The starting design is a 69-residue minibinder that lays its second helix against its target, an N-acetyltransferase domain-containing protein from an unclassified Methanoculleus.

Starting design: FLEEATRVYLKLAAAADTMPDGGEDDGGFTDEQRAERARLFFEYSVRYFAFVDLDPDIPQKPARVLAAQ

Target: MKIPLNELHFDFLSEGSDLHSFRCSDDDLNDFLRDDALYYQQERLASTRLAYYHDTLVGYFTLVNDSIFADAITGEDGDGRFEARRYPAIKIARLATHDDYARRGIGTHMVAKAIGIVVKLSKYTGCRIITVDSKQGRESFYEQFGFKRTQTKAQDTIPMYFDYHKYLKDISRLEQPISENE

Here is the predicted structure of the unmutated complex.
């Protein structure tokens, strides 16, 4: 049974965070949260959010700045007037769900939170694209949100991207104030 | 505004909660259906986490978070 989004609470990782109860199926993701995430955050190398369901730490994700080559995306994405070789991006560098809460929608909710953060950041800096390096076999999880595989090949992970601008323009057009027509 | 925004938000969240998952093959959806579900998910994500706070310097929390404080 899926956990409703309004029952999740997100916090920044902090020195006071109790990480002892978190365990996912990927030991590298477990090790990063326990050993590295706070240091990376303090050194401004990454930013980690913790997801709670009723006080239980059920997930985390980590964001970093990124860039993606213009020729790694399809022609229906991007902007033909943008002359730089690389698009500015934000990467979901890590995304992990607690083993005991797997397949209950927590990963989906974390992607939703990440999208919200990127859209808010886009007011302050260019971050046209969201990227992720999907593990083998996890591509369809990200594809359901509009992520696509890049035009480049990778062997250990599957680099994926999402150009959200088209969808954001649709929302902004619907929210255009009527006062301009009066 | 808050009442209408909440109603729209709950409708989008309910649609996202009904999306098929994991063990079921997504092969039942057409490309157009997949694109529309991705668009709805994006709109829901923005309305829930970003849109209520159109000015990131003046944060506004969802009503549930405010009530929990």
């Amino acid at each position: 049974m899926k956990i409703p989004l309004n029952e999740l609470h997100f916090d920044f990782l902090s020195e006071g965070s109790d990480l002892h109860s978190f365990r996912c199926s990927d030991d590298d993701l477990n090790d990063f949260l326990r050993d590295d995430a706070l240091y990376y955050q303090q050194e401004r190398l990454a930013s980690t959010r913790l997801a709670y369901y009723h006080d239980t730490l059920v997930g985390y994700f980590t964001l970093v700045n990124d860039s993606i080559f213009a020729d790694a995306i399809t022609g229906e994405d991007g902007d033909g007037r943008f002359e730089a070789r690389r698009y500015p991006a934000i990467k979901i560098a890590r995304l992990a769900t607690h083993d005991d809460y797997a397949r209950r929608g927590i990963g989906t909710h974390m992607v939703a939170k990440a999208i919200g953060i990127v859209v808010k950041l886009s007011k302050y800096t260019g971050c046209r694209i969201i990227t992720v390096d999907s593990k083998q076999g996890r591509e369809s999880f990200y594809e359901q949100f509009g992520f696509k595989r890049t035009q480049t090949k990778a062997q250990d992970t599957i680099p994926m991207y999402f150009d959200y601008h088209k969808y954001l323009k649709d929302i902004s057009r619907l929210e255009q104030p009527i006062s301009e027509n009066e | 505004f808050l009442e209408e925004a909440t109603r729209v938000y709950l409708k989008l969240a309910a649609a996202a909660d009904t999306m098929p998952d994991g063990g079921e093959d997504d092969g039942g959806f057409t490309d157009e259906q997949r694109a529309e579900r991705a668009r709805l998910f994006f709109e829901y994500s923005v309305r829930y986490f970003a849109f209520v706070d159109l000015d990131p310097d003046i944060p506004q929390k969802p009503a549930r978070v405010l009530a929990a404080q």

Binder F41 and F42 sit on a largely hydrophobic surface that includes target I115, F145 and Y167, while binder Y48 and F49 reach target L5. Binder D21 and R47 form salt bridges with target K2 and E175, respectively. All structures and outcomes here are computed rather than measured, so experiments might disagree. Each candidate mutates the running best, initially this design.

Problem: Binder L54, in helix 2, has no lasting contact with the target. Would ordering L54A give me a better predicted binder?

Solution: Yes, a better one, and L54A is kept. The alanine makes no lasting contact either, but binder Y9 now rests against target L5, so the benefit is probably indirect.

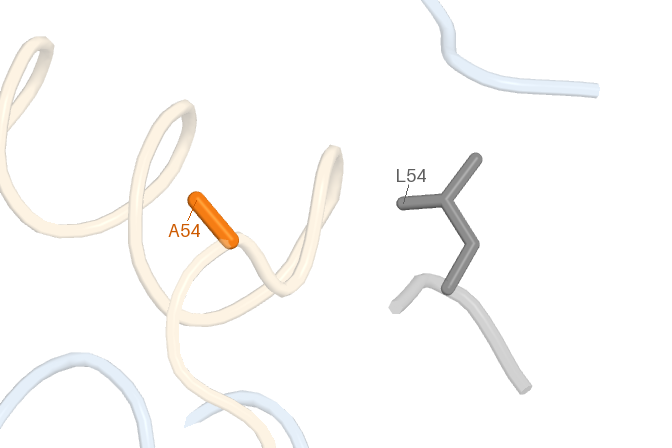
L54A, with the old binder overlaid on the new pose, shows the old side chain in gray and the new in orange, with no target residue (blue in other close-ups) near enough to draw. In every panel, a dashed line is a polar contact in that particular model; the description keeps to bonds found in a majority of the models.

Problem: Binder P20, in the loop, grazes target K2, while binder R64, in helix 3, has no steady partner. Could you tell me whether P20S/R64E is predicted to bind more tightly or more loosely than the running best?

Solution: More tightly, and both mutations carry forward. S20 makes a backbone hydrogen bond to target Q144, and helix 1 gains contacts with target K2, L5 and N6, although a salt bridge to target K113 and some packing disappear. A better seated helix 1 may explain the gain, but neither mutation can be credited alone.

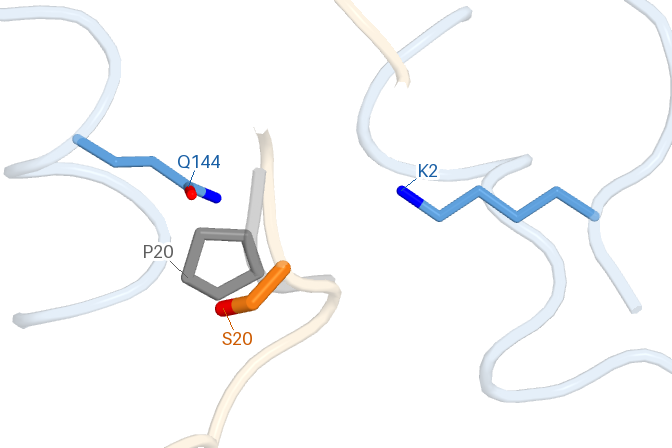
P20S beside target K2 and Q144.

Problem: Binder K11, in helix 1, and A63, in helix 3, have no steady target contacts. Can K11R/A63R out-bind the running best in the prediction?

Solution: No, it falls short. Neither arginine finds a partner, and the pose shifts, costing binder Y9 its hold on target N6 and binder L12 its hold on target L5. These losses seem to outweigh a new salt bridge to target K113.

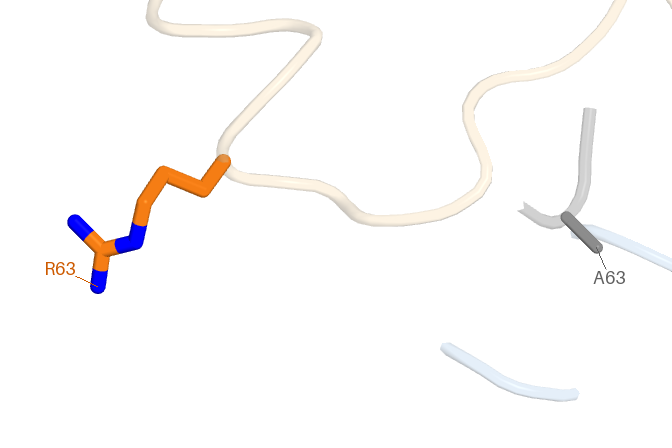
A63R, with the old binder overlaid on the new pose and no target residue in range.

Problem: Binder R7, in helix 1, and P62, in helix 3, also lack steady partners. Would ordering R7K/P62I improve my predicted binding?

Solution: Yes, and this becomes the running best. K7 stays free and I62 only brushes target N6, but binder P59 gains a backbone hydrogen bond to that residue. Binder D21 adds hydrogen bonds to target I106 and T108, while binder A50 loses its packing. Removing a proline may let helix 3 settle differently, though the mutations are not tested apart.

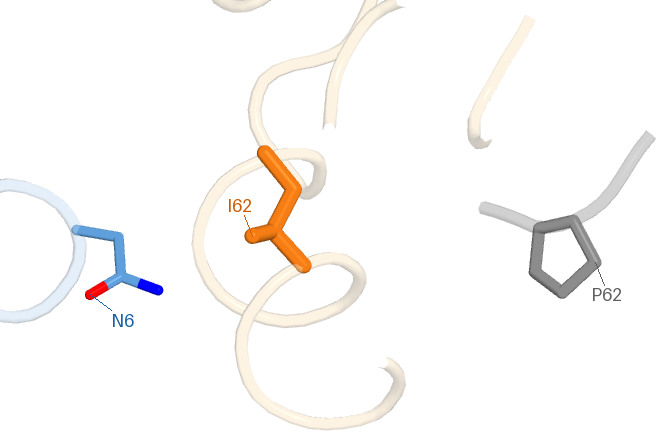
P62I near target N6, with the old binder overlaid on the new pose.

Problem: Neither K11 in binder helix 1 nor R34 in helix 2 steadily touches the target. Is K11R/R34K expected to bind more tightly or more loosely?

Solution: Neither; it is predicted to bind about as well, and the running best stands. Both side chains remain positive and unpartnered, which probably explains the tie, despite a salt bridge gained between binder R47 and target E175.

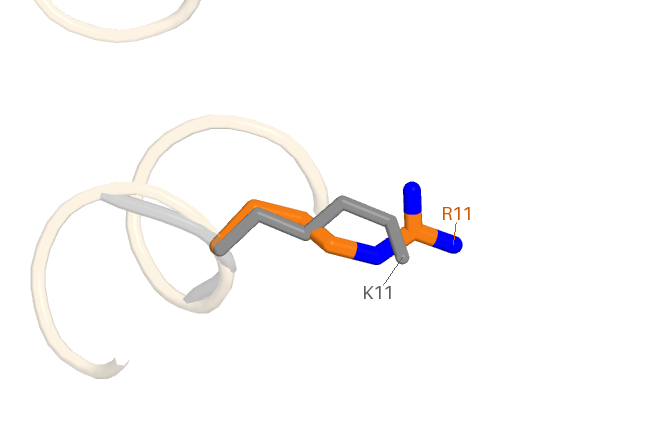
K11R, with no target residue close enough to draw.

Problem: Binder K7 has no steady partner, and loop residue S20 makes a backbone hydrogen bond to target Q144. Can K7R/S20P, which restores the starting residues, out-bind the running best in the model?

Solution: No, it ties and is set aside. Proline keeps the bond, which evidently needs no serine hydroxyl. Binder M19 and D21 lose contacts with target T108 at no apparent cost.

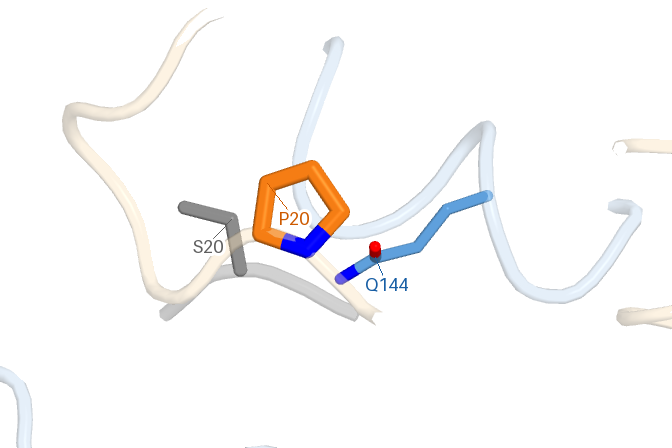
S20P beside target Q144.

Problem: Binder F1, at the chain's start, has no lasting contact, and A63 in helix 3 now grazes target N6. Would ordering F1M/A63R give me a better predicted binder?

Solution: Yes, and both mutations are kept. M1 stays free, while R63 lies against target N6 and hydrogen-bonds to its backbone, as binder P59 loses its own bond there. Arginine's reach plausibly helps, but its effect is not isolated. It found no partner when paired with K11R on an earlier design, so context seems to matter.

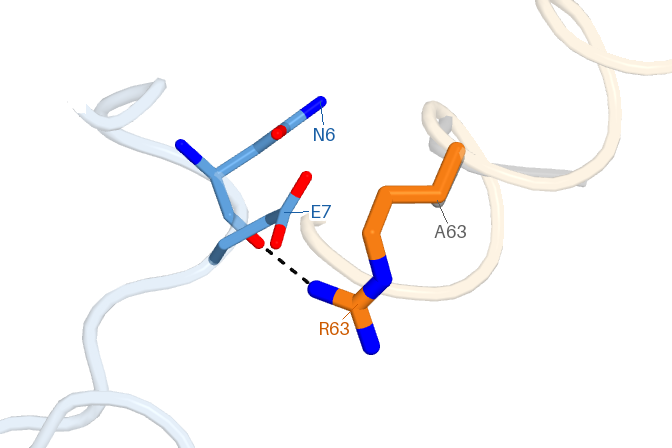
A63R with target N6 and E7.

Problem: Binder S20 bonds to target Q144, and F41 in helix 2 nestles among target T108, A112, I115 and F145. Would you tell me whether S20D/F41R is predicted to bind more tightly or more loosely?

Solution: Far more loosely, unfortunately. R41 keeps target F145 and bonds to the backbone of target Q144, but abandons the rest of the patch. D20 loses serine's backbone bond, and binder E24 loses its salt bridge to target R103. Putting a charge where a ring filled a hydrophobic site is a likely cause, though D20 may contribute.

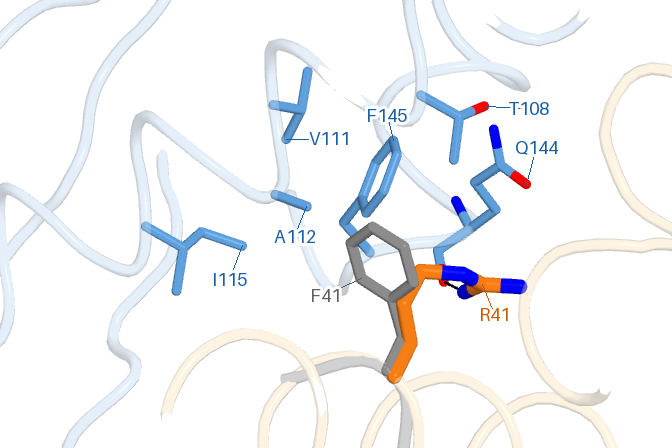
F41R among target T108, V111, A112, I115, Q144 and F145.

Problem: Binder D21, in the loop, hydrogen-bonds to the target backbone from G105 to T108. Binder F42, in helix 2, touches target I115, V119, F162, Y164, Y167, L168 and I171. Can D21N/F42R out-bind the running best in the prediction?

Solution: No, it falls far short. N21 loses the bonds to that backbone stretch, and R42 retains only target F162 and Y167. A flexible, charged side chain probably suits this oily pocket poorly, although the two losses cannot be separated here.

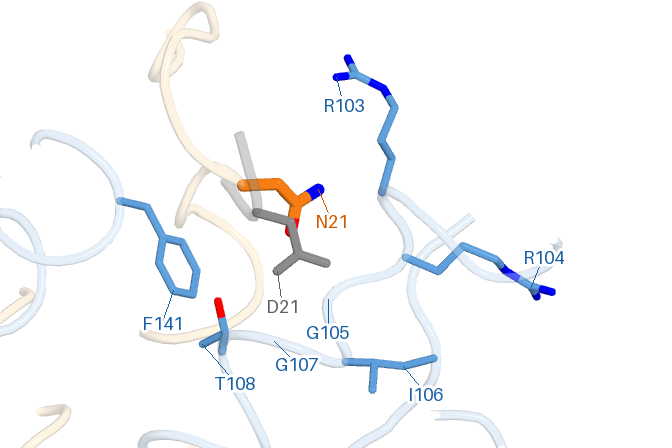
D21N with target R103 through T108 and F141.

Problem: Binder L12, in helix 1, leans on target L5, and F49, in helix 2, meets target L5, F10, A112 and K113. Would ordering L12I/F49W give me a better predicted binder?

Solution: No, an equivalent one, so it is not adopted. I12 still touches target L5, while W49 keeps target F10 and K113. Both side chains remain large and hydrophobic, which may be enough.

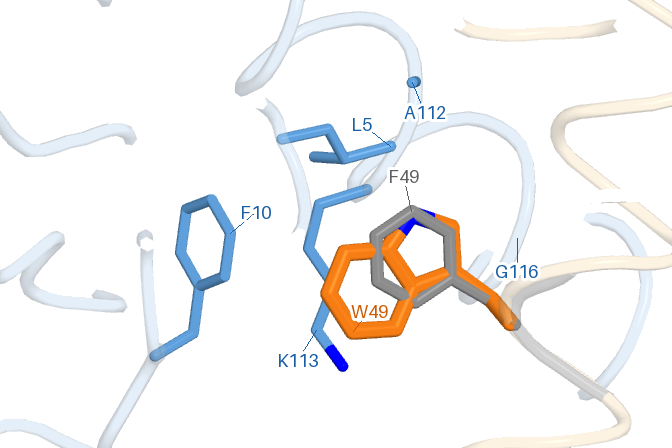
F49W among target L5, F10, A112, K113 and G116.

Problem: Besides bonding to target G105 through T108, binder D21 rests on target R103. Is D21P alone expected to bind more tightly or more loosely?

Solution: Neither; predicted binding is about the same, and the aspartate stays. P21 keeps only the contact with target R103, while binder G22 gains a backbone hydrogen bond to target S140. Perhaps proline compensates by stiffening the loop, or the lost bonds are worth little more than bonds to water. This makes F42R the likelier culprit in D21N/F42R, without proving it.

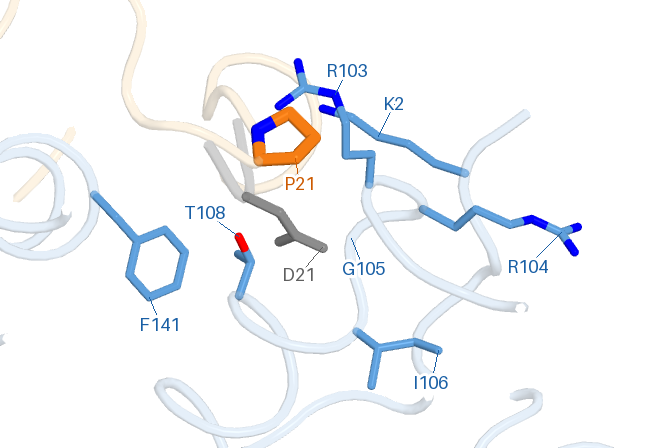
D21P with target K2, R103 through I106, T108 and F141.

Problem: Binder M19, in the loop, lies against target T108, Q144 and F145 and makes a backbone hydrogen bond to target K2. Binder F49 covers target L5, F10, A112 and K113. Can M19E/F49I out-bind the running best in the model?

Solution: No, it falls well short. E19 merely skims target K2 and Q144, and I49 touches only target K113 and G116. Both positions give up hydrophobic packing, a plausible cause of the large drop. Unlike tryptophan, isoleucine does not reach target F10.

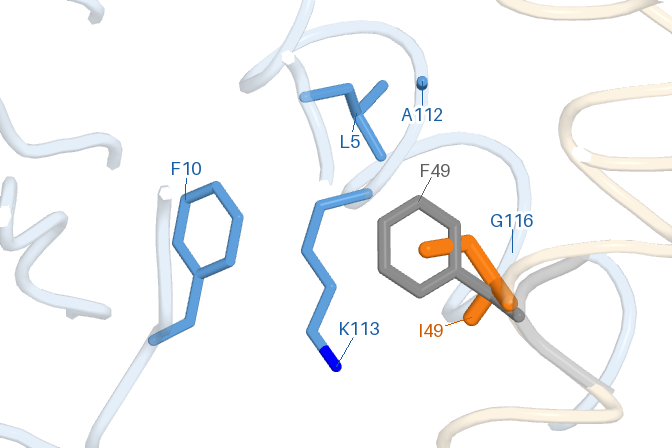
F49I among target L5, F10, A112, K113 and G116.

Problem: Binder D17, in helix 1, and S20, in the loop, make backbone hydrogen bonds to target K2 and Q144, respectively. Would ordering D17N/S20P improve my predicted binding?

Solution: No, it is equivalent, and the running best stands. Both bonds survive, presumably because they depend little on the side chain. Binder D21 again lets go of target T108 without evident penalty.

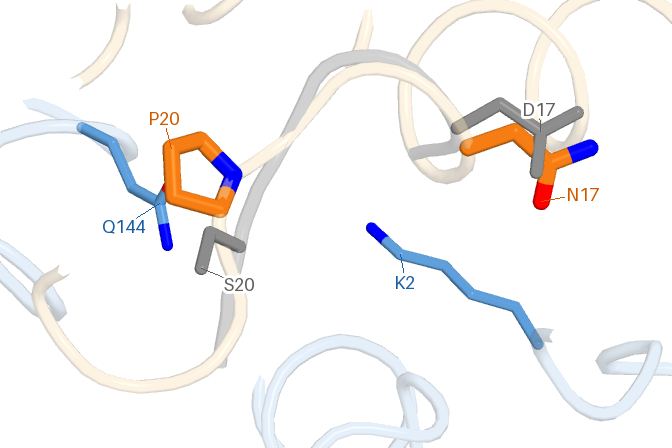
S20P and D17N with target K2 and Q144.

Problem: Binder L12 touches target L5, and binder R63 holds the neighbouring target N6. Could you say whether L12E/R63K is predicted to bind more tightly or more loosely?

Solution: Much more loosely. No reliable placement emerges, so new contacts cannot be read. A charge against target L5 may be costly where isoleucine was tolerated, and lysine may not reproduce arginine's hydrogen bonding.

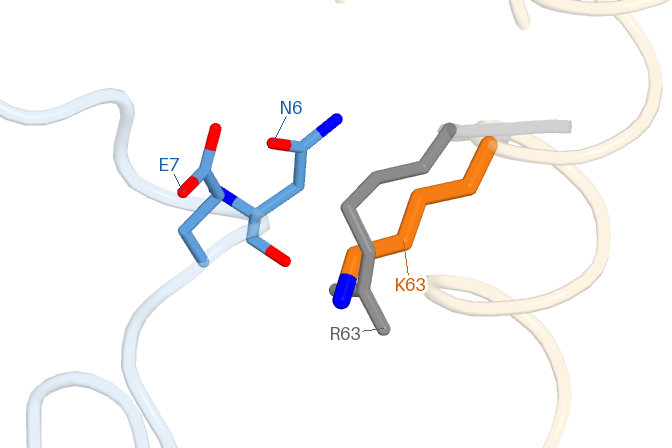
R63K near target N6 and E7, with the candidate overlaid on the earlier design's pose.

Problem: Binder R37, in helix 2, only brushes target Q144. Can R37F out-bind the running best in the prediction?

Solution: No, it falls far short. F37 brushes the same residue, and binder D17 loses its backbone bond to target K2. The contacts do not explain so large a drop; arginine might support the binder's own fold.

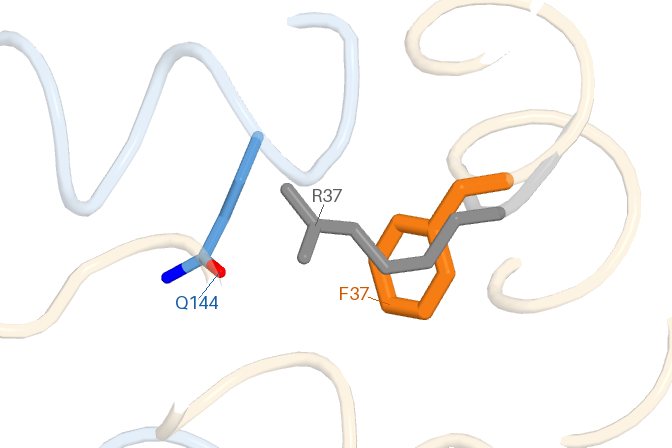
R37F beside target Q144.

Problem: In the binder's loop, S20 bonds to target Q144 and F29 has no steady target contact. Would ordering S20P/F29K give me a better predicted binder?

Solution: No, an equivalent one, which is set aside. Proline again keeps the backbone bond, while binder M19 and D21 lose contacts with target T108. K29 finds no target partner, which may be why its charge is tolerated.

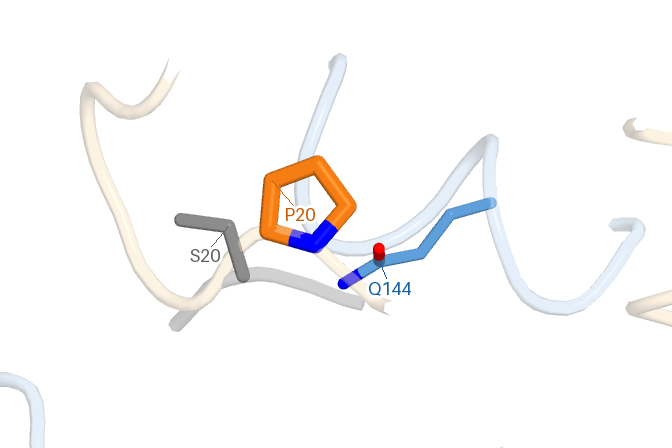
S20P with target Q144.

Problem: Binder G23, in the loop, makes a backbone hydrogen bond to target S140, and Y48, in helix 2, rests on target L5. Is G23L/Y48H expected to bind more tightly or more loosely?

Solution: Far more loosely, unfortunately. L23 trades the bond for contact with target R103. H48 still touches target L5, and binder Y44 joins it, but binder Y9 and L12 lose that contact. The loop may need glycine's flexibility, or the smaller, more polar histidine may unsettle this cluster.

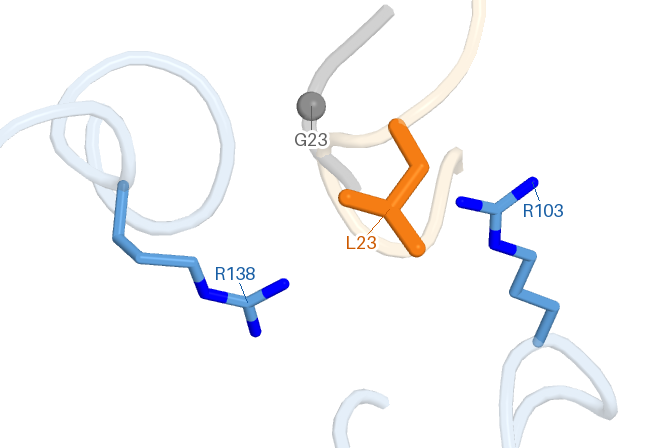
G23L near target R103 and R138, with the old binder overlaid on the new pose.

Problem: In binder helix 2, R37 grazes target Q144 and F49 covers target L5, F10, A112 and K113. Can R37L/F49P out-bind the running best in the model?

Solution: No, it falls far short, with no dependable bound structure. Proline removes the aromatic ring and probably disrupts the helix. Losing R37 may also hurt, as R37F suggests.

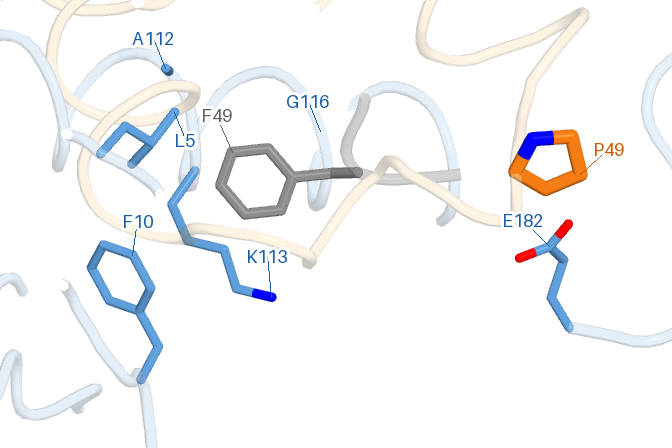
F49P with target L5, F10, A112, K113, G116 and E182, with the candidate overlaid on the earlier design's pose.

The overall best is the F1M/A63R candidate, which carries F1M/R7K/P20S/L54A/P62I/A63R/R64E relative to the starting design and is predicted to bind far better.

Final design: MLEEATKVYLKLAAAADTMSDGGEDDGGFTDEQRAERARLFFEYSVRYFAFVDADPDIPQKIREVLAAQ

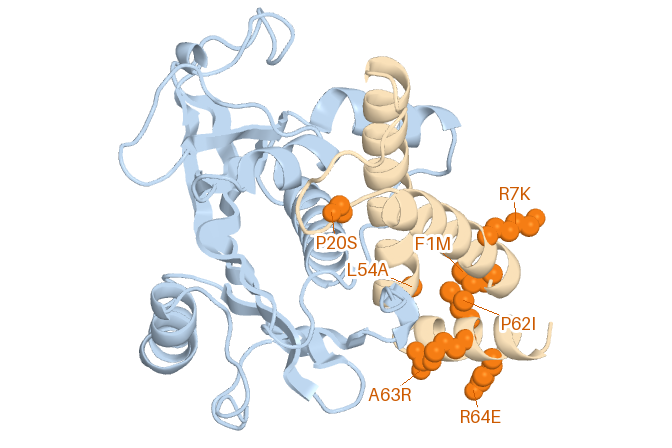
The final complex, with the target pale blue, the binder pale orange and side chains that differ from the start as orange spheres.

The predictions favor a hydrophobic face on helix 2, with binder F41 against target I115 and F145, binder F42 in the pocket around target F162 and Y167, and an aromatic residue at binder position 49 reaching target F10. Around this core they favor a hydrophobic binder residue 12 and binder Y9 and Y48 on target L5, binder M19 on target F145, and binder R63 at target N6. Most of these preferences are inferred from paired mutations.

The predicted gains all come from mutations outside the core, and the binder's loop tolerates proline at position 20 or 21. The predictions argue against charges at binder positions 12, 19, 41 and 42, against isoleucine or proline at 49, and against changing binder G23 and Y48 together. They also favor keeping binder R37, however little of the target it touches.